# Tuning a minibinder against a Roseibacillus 3D domain-containing protein

The starting design is a 64-residue minibinder with four helices, set against a 3D domain-containing protein from Roseibacillus.

Target sequence: MRILQTASALAGLTVVLLSSCSSTGVAQKEAKAPASSAWTQTVGNNLPAEANVALLNEVAHLPKDKHGFPSYTDDQTHRVVRATAYSHMQNEPGAPGRMNAAGGILKYGQVRSAAADWSKYPVGTKFRIKGLPYLYVVDDYGSALTGTNTIDIFHPTLGGIKKWGLRTIEIDIVQWGSWERTLALLKGRQGYWHTRDMYFAAKKKIDNGQAVAGYSTPGRNTQG

Starting binder: MRFLEEKLLDGYQKFLKKKGITDRKDKKVFKEFIKEFKKTNPKYKKKLNNPEIVESFMIKIILF

This is the structural model for those sequences.
Amino acid sequence: MRILQTASALAGLTVVLLSSCSSTGVAQKEAKAPASSAWTQTVGNNLPAEANVALLNEVAHLPKDKHGFPSYTDDQTHRVVRATAYSHMQNEPGAPGRMNAAGGILKYGQVRSAAADWSKYPVGTKFRIKGLPYLYVVDDYGSALTGTNTIDIFHPTLGGIKKWGLRTIEIDIVQWGSWERTLALLKGRQGYWHTRDMYFAAKKKIDNGQAVAGYSTPGRNTQG
Amino acid sequence: MRFLEEKLLDGYQKFLKKKGITDRKDKKVFKEFIKEFKKTNPKYKKKLNNPEIVESFMIKIILF
């Protein structure tokens, strides 16, 4: 198990009274962001609770999304992420089979599909999950993921989703996708709130110079 | 399209608040919510009558 237990809000508030919780030379945890339900730890079903807590503590200094998971900048390519699983069988009634949002088919071989917020992971971003041998490609999205740092990996069966559960994982981004392709795909889809939000968030990130060059390999890229 | 998960997340939050329930992780509470959700969202009733589908959503919904 996991960090399934809900942390008591009272413990976090008590520490606020200790103004000495800040010290030089080491990032201090917020003296007491209240232990709201937004800060409850999320655990993987297959990991011991202590391992998930340790991973989240290593990144406690980073800004957090609504699930309490770190928000990263593009230069940070080793990440601790909230990872869920989905199947095309969960799609809206009448939705076509194994289609992804990038115009292709959901993959489940040595290359596997993942869904994410495309303003954080542009279409075609490739990553590896620590401990698994597959190459994952971001080629899908979903409204529940938009505005979050969650990665949702494709499984073709409901049993596979159940077995995956909800995990805290480490990933390494091995190739960034295309911001140009991402904007092109999203531009014609602004009739829905989540695709509109992703479009404008991606555009703002690019306009502010905060987007890494597309199709680049972190740490081994010679472009530039 | 993948709107159902978001609707279940939002609906469950409202259900817990309406009923004054603090233990969001109780599987029986989630199943009671699904019964009410199907009544007010008939578009999804056929899909949510499948217990494997309901189970496939449950862990993501009850943990947050």

Near the binder's N-terminus, R2 forms a salt bridge with target D152, while the backbones of F3 and L4 in helix 1 hydrogen-bond to target E92. Helix 3 lies against target E92 and P93. From helix 4, S56 hydrogen-bonds to target Q90, and K60 also pairs with target D152.

All the structures and effects described here are computed predictions, untested at the bench. Residues belong to the binder unless labelled as the target's.

## 1. L4F+E5G

Under L4F+E5G, predicted affinity for the target holds roughly steady, and the starting design stays. Position 4 bonds to target E92 through its backbone, which phenylalanine preserves. Glycine at position 5 gives up packing on target A144 but removes a negative charge near target D152, so the two effects may offset each other.

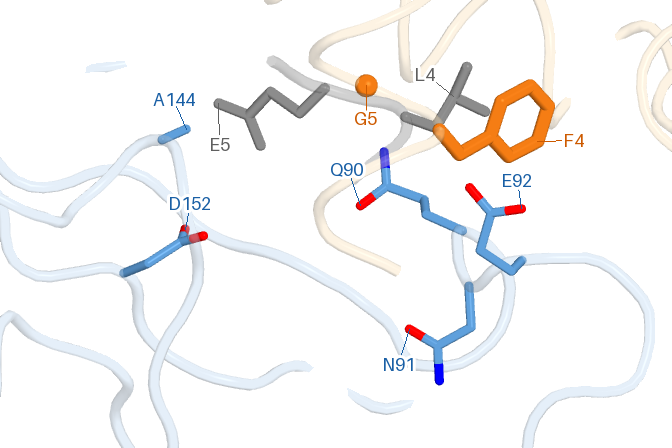
L4F+E5G near target E92, A144 and D152, with old side chains gray, new ones orange and target residues blue. These views use one predicted model apiece and draw its polar contacts as dashes; the text counts only contacts that most of the models share.

## 2. K25G+K47Y

Against the best design so far, K25G+K47Y loses on predicted affinity. In helix 3, Y47 keeps the lysine's bonds to the backbone of target M89 and N91 and adds target Q90 as the pose shifts. Loop position 25 has no lasting contact either way, so the contacts leave the loss unexplained.

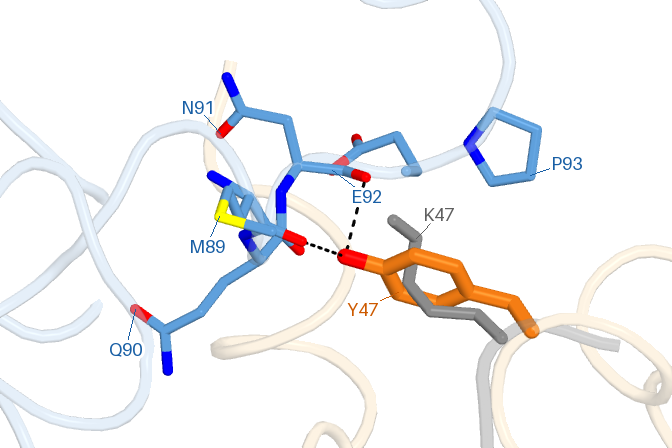
K47Y beside target M89, Q90, N91 and P93.

## 3. R2G+S56A

In the modelled complex, R2G+S56A is an affinity-reducing change. Glycine loses the arginine's salt bridge to target D152, its packing on target Y86 and its bond to the backbone of target Y141. A56 rests against target Q90 and I161 but makes no hydrogen bond. Either loss of polar contacts could be responsible.

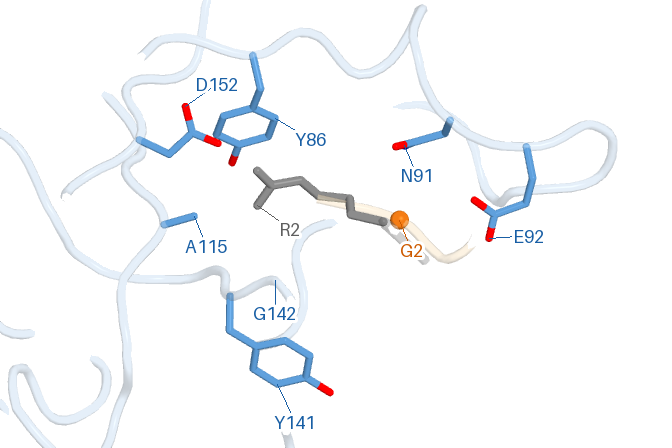
R2G with target Y86, Y141 and D152.

## 4. E5K+E52A

With E5K+E52A, computed affinity goes down. K5 turns a like-charge encounter with target D152 into a salt bridge, while position 52 only grazes target L158 before and after. The new pairing looks attractive, but the pose shifts, and the contacts offer no clear cause for the decline.

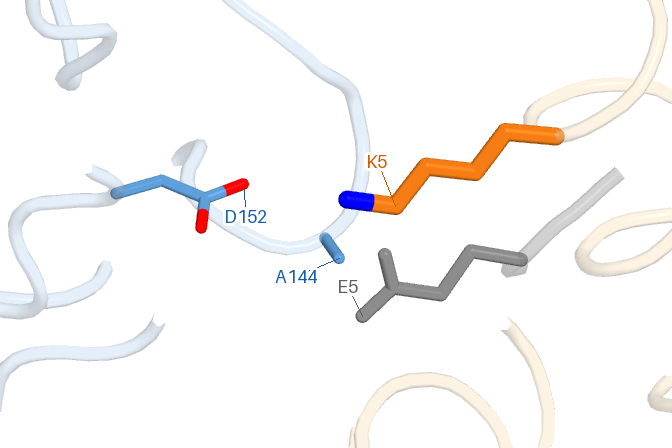
E5K beside target A144 and D152.

## 5. E6V+S56W

The E6V+S56W variant loses heavily to the best design so far on predicted affinity. Beforehand, E6 hydrogen-bonds to target S143 and S56 to target Q90; afterwards, the binder cannot be placed reliably. Tryptophan may be too bulky for the serine's site, though valine's inability to make a side-chain hydrogen bond could also matter.

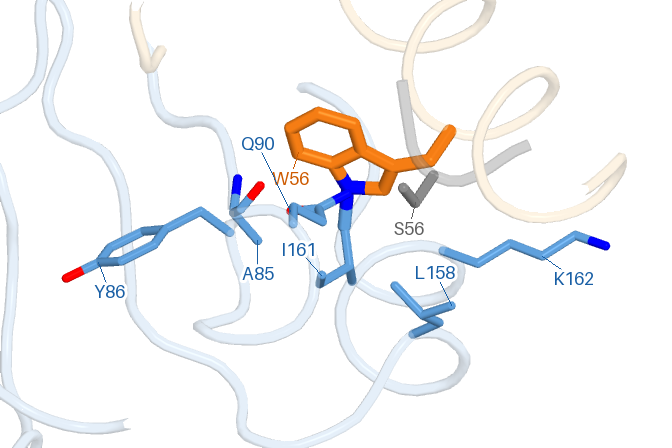
S56W among target Y86, Q90, L158 and I161.

## 6. M1L+E5R

M1L+E5R is predicted to be an affinity-reducing change. Position 1 trades packing on target Y192 for a backbone hydrogen bond with target E92. R5 gains a salt bridge to target D152 while R2 loses its own, suggesting that the two arginines compete for one carboxylate.

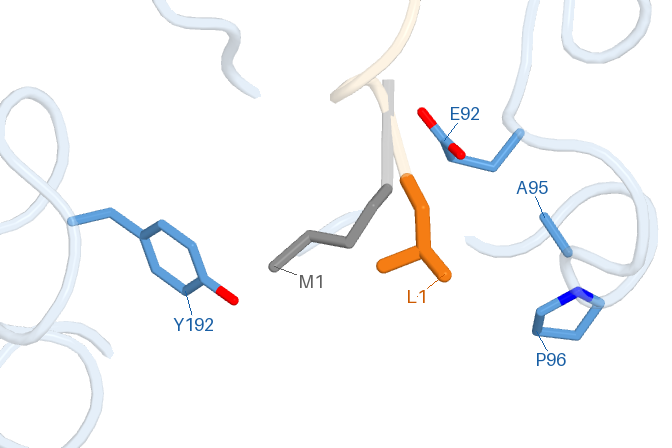
M1L with target E92 and Y192.

## 7. E6T+K38I

Under E6T+K38I, predicted affinity goes up, and both swaps carry forward. T6 keeps the hydrogen bond to target S143 and packs there instead of on target W193. In the shifted pose, L9 meets target A144 and the L63 backbone bonds to target R82, while K43 and Y44 lose their polar links to target E92.

The shorter threonine may let helix 1 settle more snugly. Position 38, in helix 2, makes no stable target contact, but an indirect contribution remains possible.

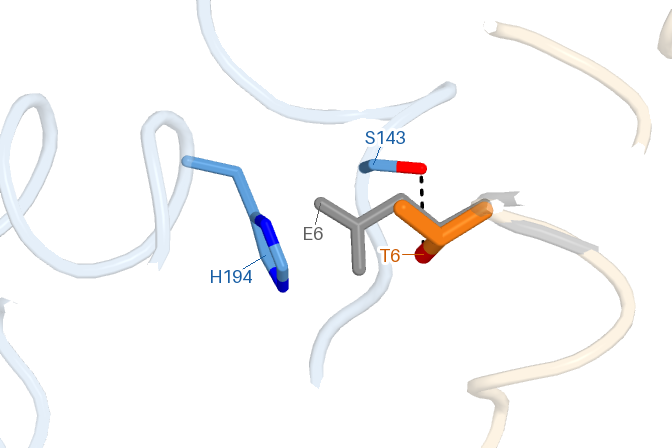
E6T near target S143 and H194, with the old binder laid onto the new pose.

## 8. R2V+F64I

Against the best design so far, R2V+F64I loses by a wide margin on modelled affinity. Valine leans on target Q90, abandoning the arginine's contacts with target Y86, Y141, G142 and D152. At the C-terminus, I64 leaves target K66 and A144 and only skims target R82. This second setback without R2 suggests that its reach and charge matter, though neither variant isolates it.

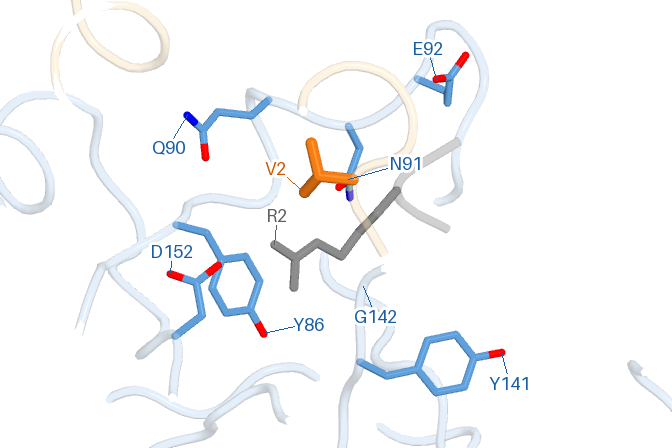
R2V with target Y86, Q90, Y141 and D152.

## 9. S56R+I59T

For the modelled complex, S56R+I59T is an affinity-reducing change. R56 lies against target I161 and K162 and gives up the hydrogen bonds to target Q90, while T59 loses a faint contact with target L166. Alanine, tryptophan and arginine at position 56 have now all accompanied losses, consistent with a need for serine's small size and hydroxyl.

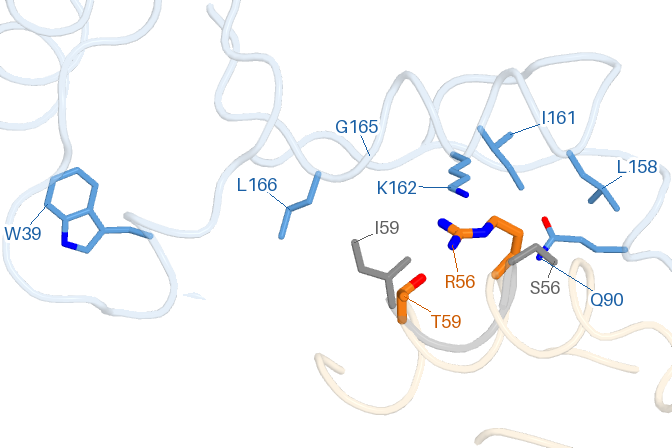
S56R+I59T near target Q90, I161, K162 and L166.

## 10. E5G+I59L

With E5G+I59L, expected affinity falls sharply. G5 removes the charge near target D152, and L59 moves from the edge of target L166 onto target G165. The pose shifts, and R2 loses its hold on target Y86, Y141 and G142, which may explain the fall. E5G is also part of the tie in variant 1, so its partner swap or the surrounding design probably matters.

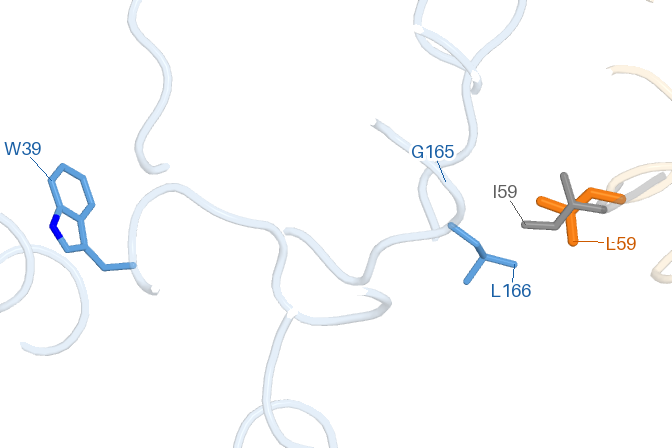
I59L beside target G165 and L166.

## 11. E5T+E52F

E5T+E52F trails the best design so far badly on predicted affinity. T5 sheds the charge near target D152 but hardly reaches target A144, and F52 only brushes target L158, where glutamate packs. Backbone hydrogen bonds from F3 to target E92 and from S56 to target Q90 also disappear. The aromatic ring may fit poorly, but its effect cannot be separated from that of E5T.

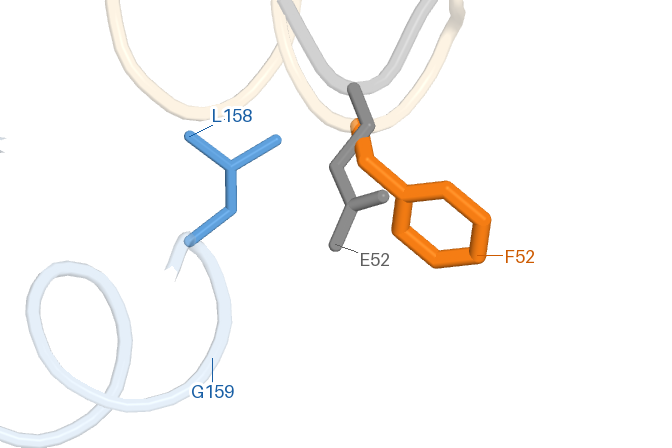
E52F beside target L158 and G159.

## 12. F3L+F15Y

F3L+F15Y is computed to be an affinity-enhancing change, and both swaps join the best design so far. Like phenylalanine, L3 packs against target E92 and Y192 and bonds through its backbone to target E92. Position 15, further along helix 1, stays off the interface. The contacts do not reveal why the pair helps.

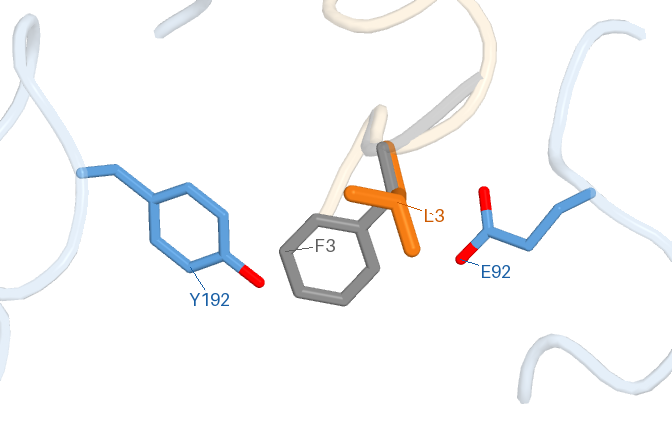
F3L with target E92 and Y192.

## 13. E52I+L63G

Under E52I+L63G, predicted affinity rises, and both swaps are kept. In helix 4, I52 extends the packing from target L158 to target I161 and K162. A branched aliphatic side chain plausibly suits this patch, including the lysine's hydrocarbon stem, better than small alanine or flat phenylalanine.

In the tail, G63 loses the backbone bond to target R82. Meanwhile E5 gains hydrogen bonds to the backbone of target S143 and A144, so the benefit may have several sources.

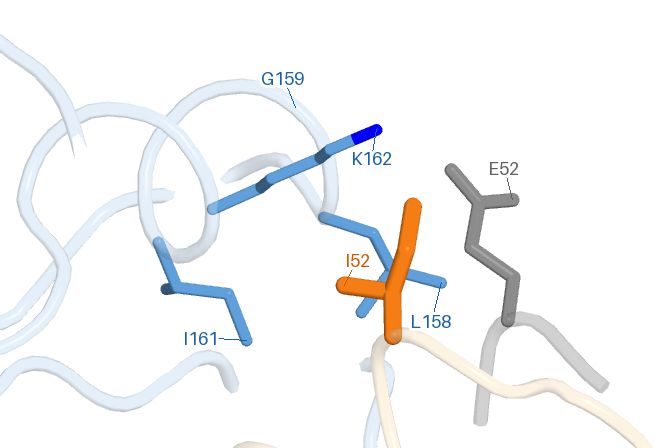
E52I among target L158, I161 and K162.

## 14. K43H+K47L

Against the best design so far, K43H+K47L roughly ties on predicted affinity and is not kept. Position 43 still only grazes target P93. L47 exchanges hydrogen bonds to the backbone of target M89 and N91 for packing on target E92 and P93, while L3 and L4 lose their bonds to target E92. The new packing may make up for these losses.

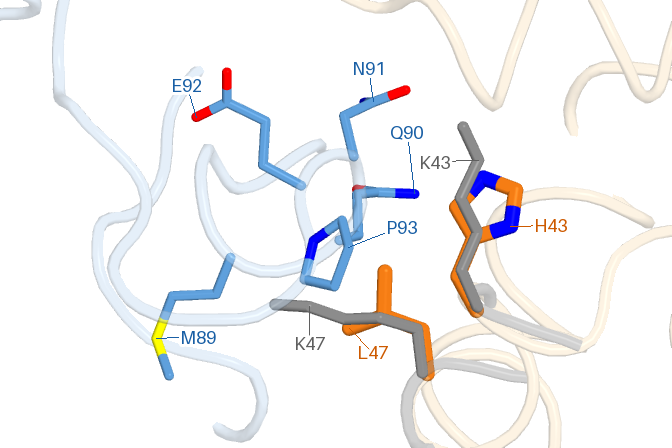
K43H+K47L near target M89, N91, E92 and P93.

## 15. K43R+K47R

In the modelled complex, K43R+K47R is an essentially affinity-neutral change, so the lysines stay. R43 remains at the fringe of target P93. R47 keeps the bond to target N91, drops the one to target M89 and rests on target P93. Similar charge and reach probably account for the similar result.

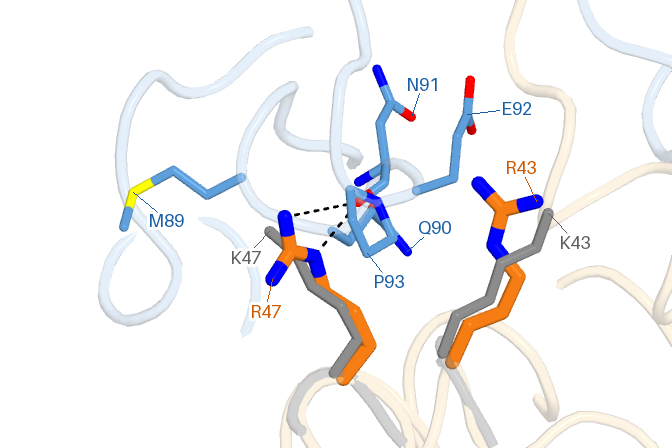
K43R+K47R near target M89, N91 and P93.

## 16. L9M+F64G

With L9M+F64G, computed affinity holds about level, and neither swap is adopted. M9 retains the leucine's packing on target S143 and W193 and adds target A144. In the best design so far, F64 has only a glancing contact with target L166, so glycine probably sacrifices little.

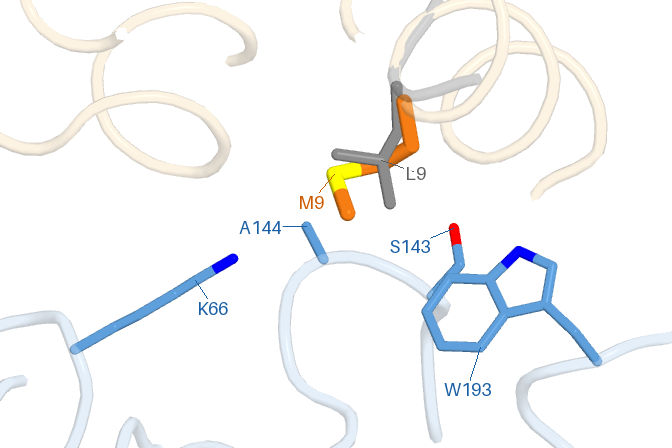
L9M with target S143, A144 and W193.

## 17. K43L+K60F

K43L+K60F comes out about even with the best design so far on predicted affinity and is set aside. L43 packs more fully on target P93. F60 loses the salt bridge to target D152 and the bond to the backbone of target A85, but spreads across target T84, A85, Y86, Q90 and D152. Broader packing may substitute for the polar contacts.

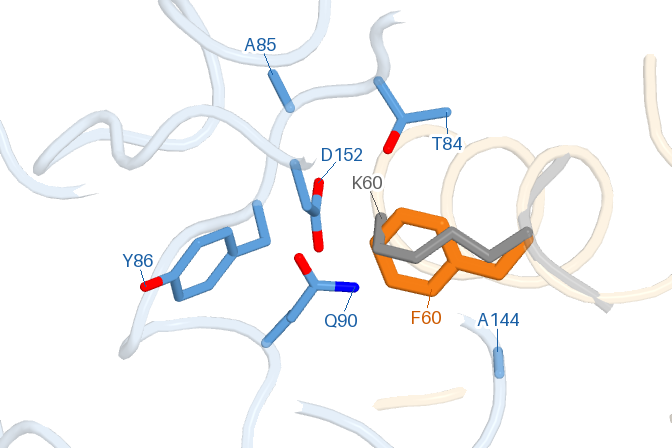
K60F among target T84, A85, Y86, Q90 and D152.

## The final design

The best design overall comes from variant 13 and carries F3L+E6T+F15Y+K38I+E52I+L63G. Its predicted affinity is far better than the starting design's, and its interface is modelled with confidence.

Final binder: MRLLETKLLDGYQKYLKKKGITDRKDKKVFKEFIKEFIKTNPKYKKKLNNPIIVESFMIKIIGF

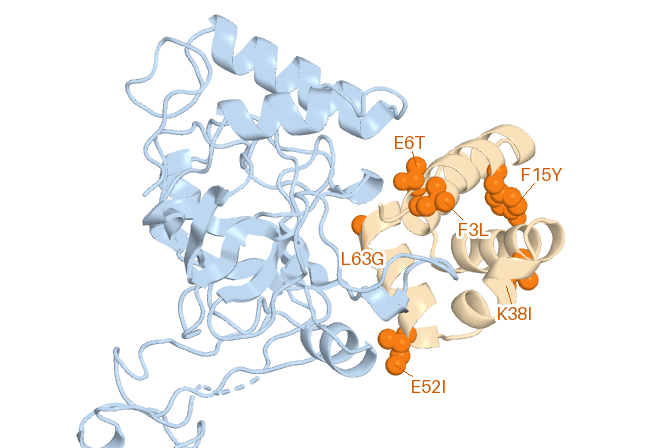
The whole final complex, with the target pale blue, the binder pale orange and side chains that differ from the start as orange spheres.

## What this target wants from a binder

The predictions favor an interface carried by the binder's N-terminal region and helix 4. Because the swaps come in pairs, preferences at single positions are inferences.

At the N-terminal end, they favor arginine at position 2, long enough to lie along target Y86, Y141 and G142 and pair with target D152. Leucines at 3 and 4 present their backbones to target E92, and a small hydroxyl-bearing threonine at 6 suits target S143. Glutamate at 5 looks worth keeping despite the nearby target D152: it ends up bonding to the target's backbone, and no variant replacing it comes out ahead.

In helix 4, they favor a branched hydrophobic residue at 52 for target L158, I161 and K162, and serine at 56 for target Q90. Position 60 appears to accept either a salt-bridging lysine or a well-packed phenylalanine. Helix 3 offers some latitude at 43 and 47, although the variant with tyrosine at 47 falls behind.

The predictions argue against removing R2, replacing S56, placing an aromatic ring at 52 or adding a positive charge at 5 simply to reach target D152. Changing I59 also calls for caution, since both variants that do so lose predicted affinity.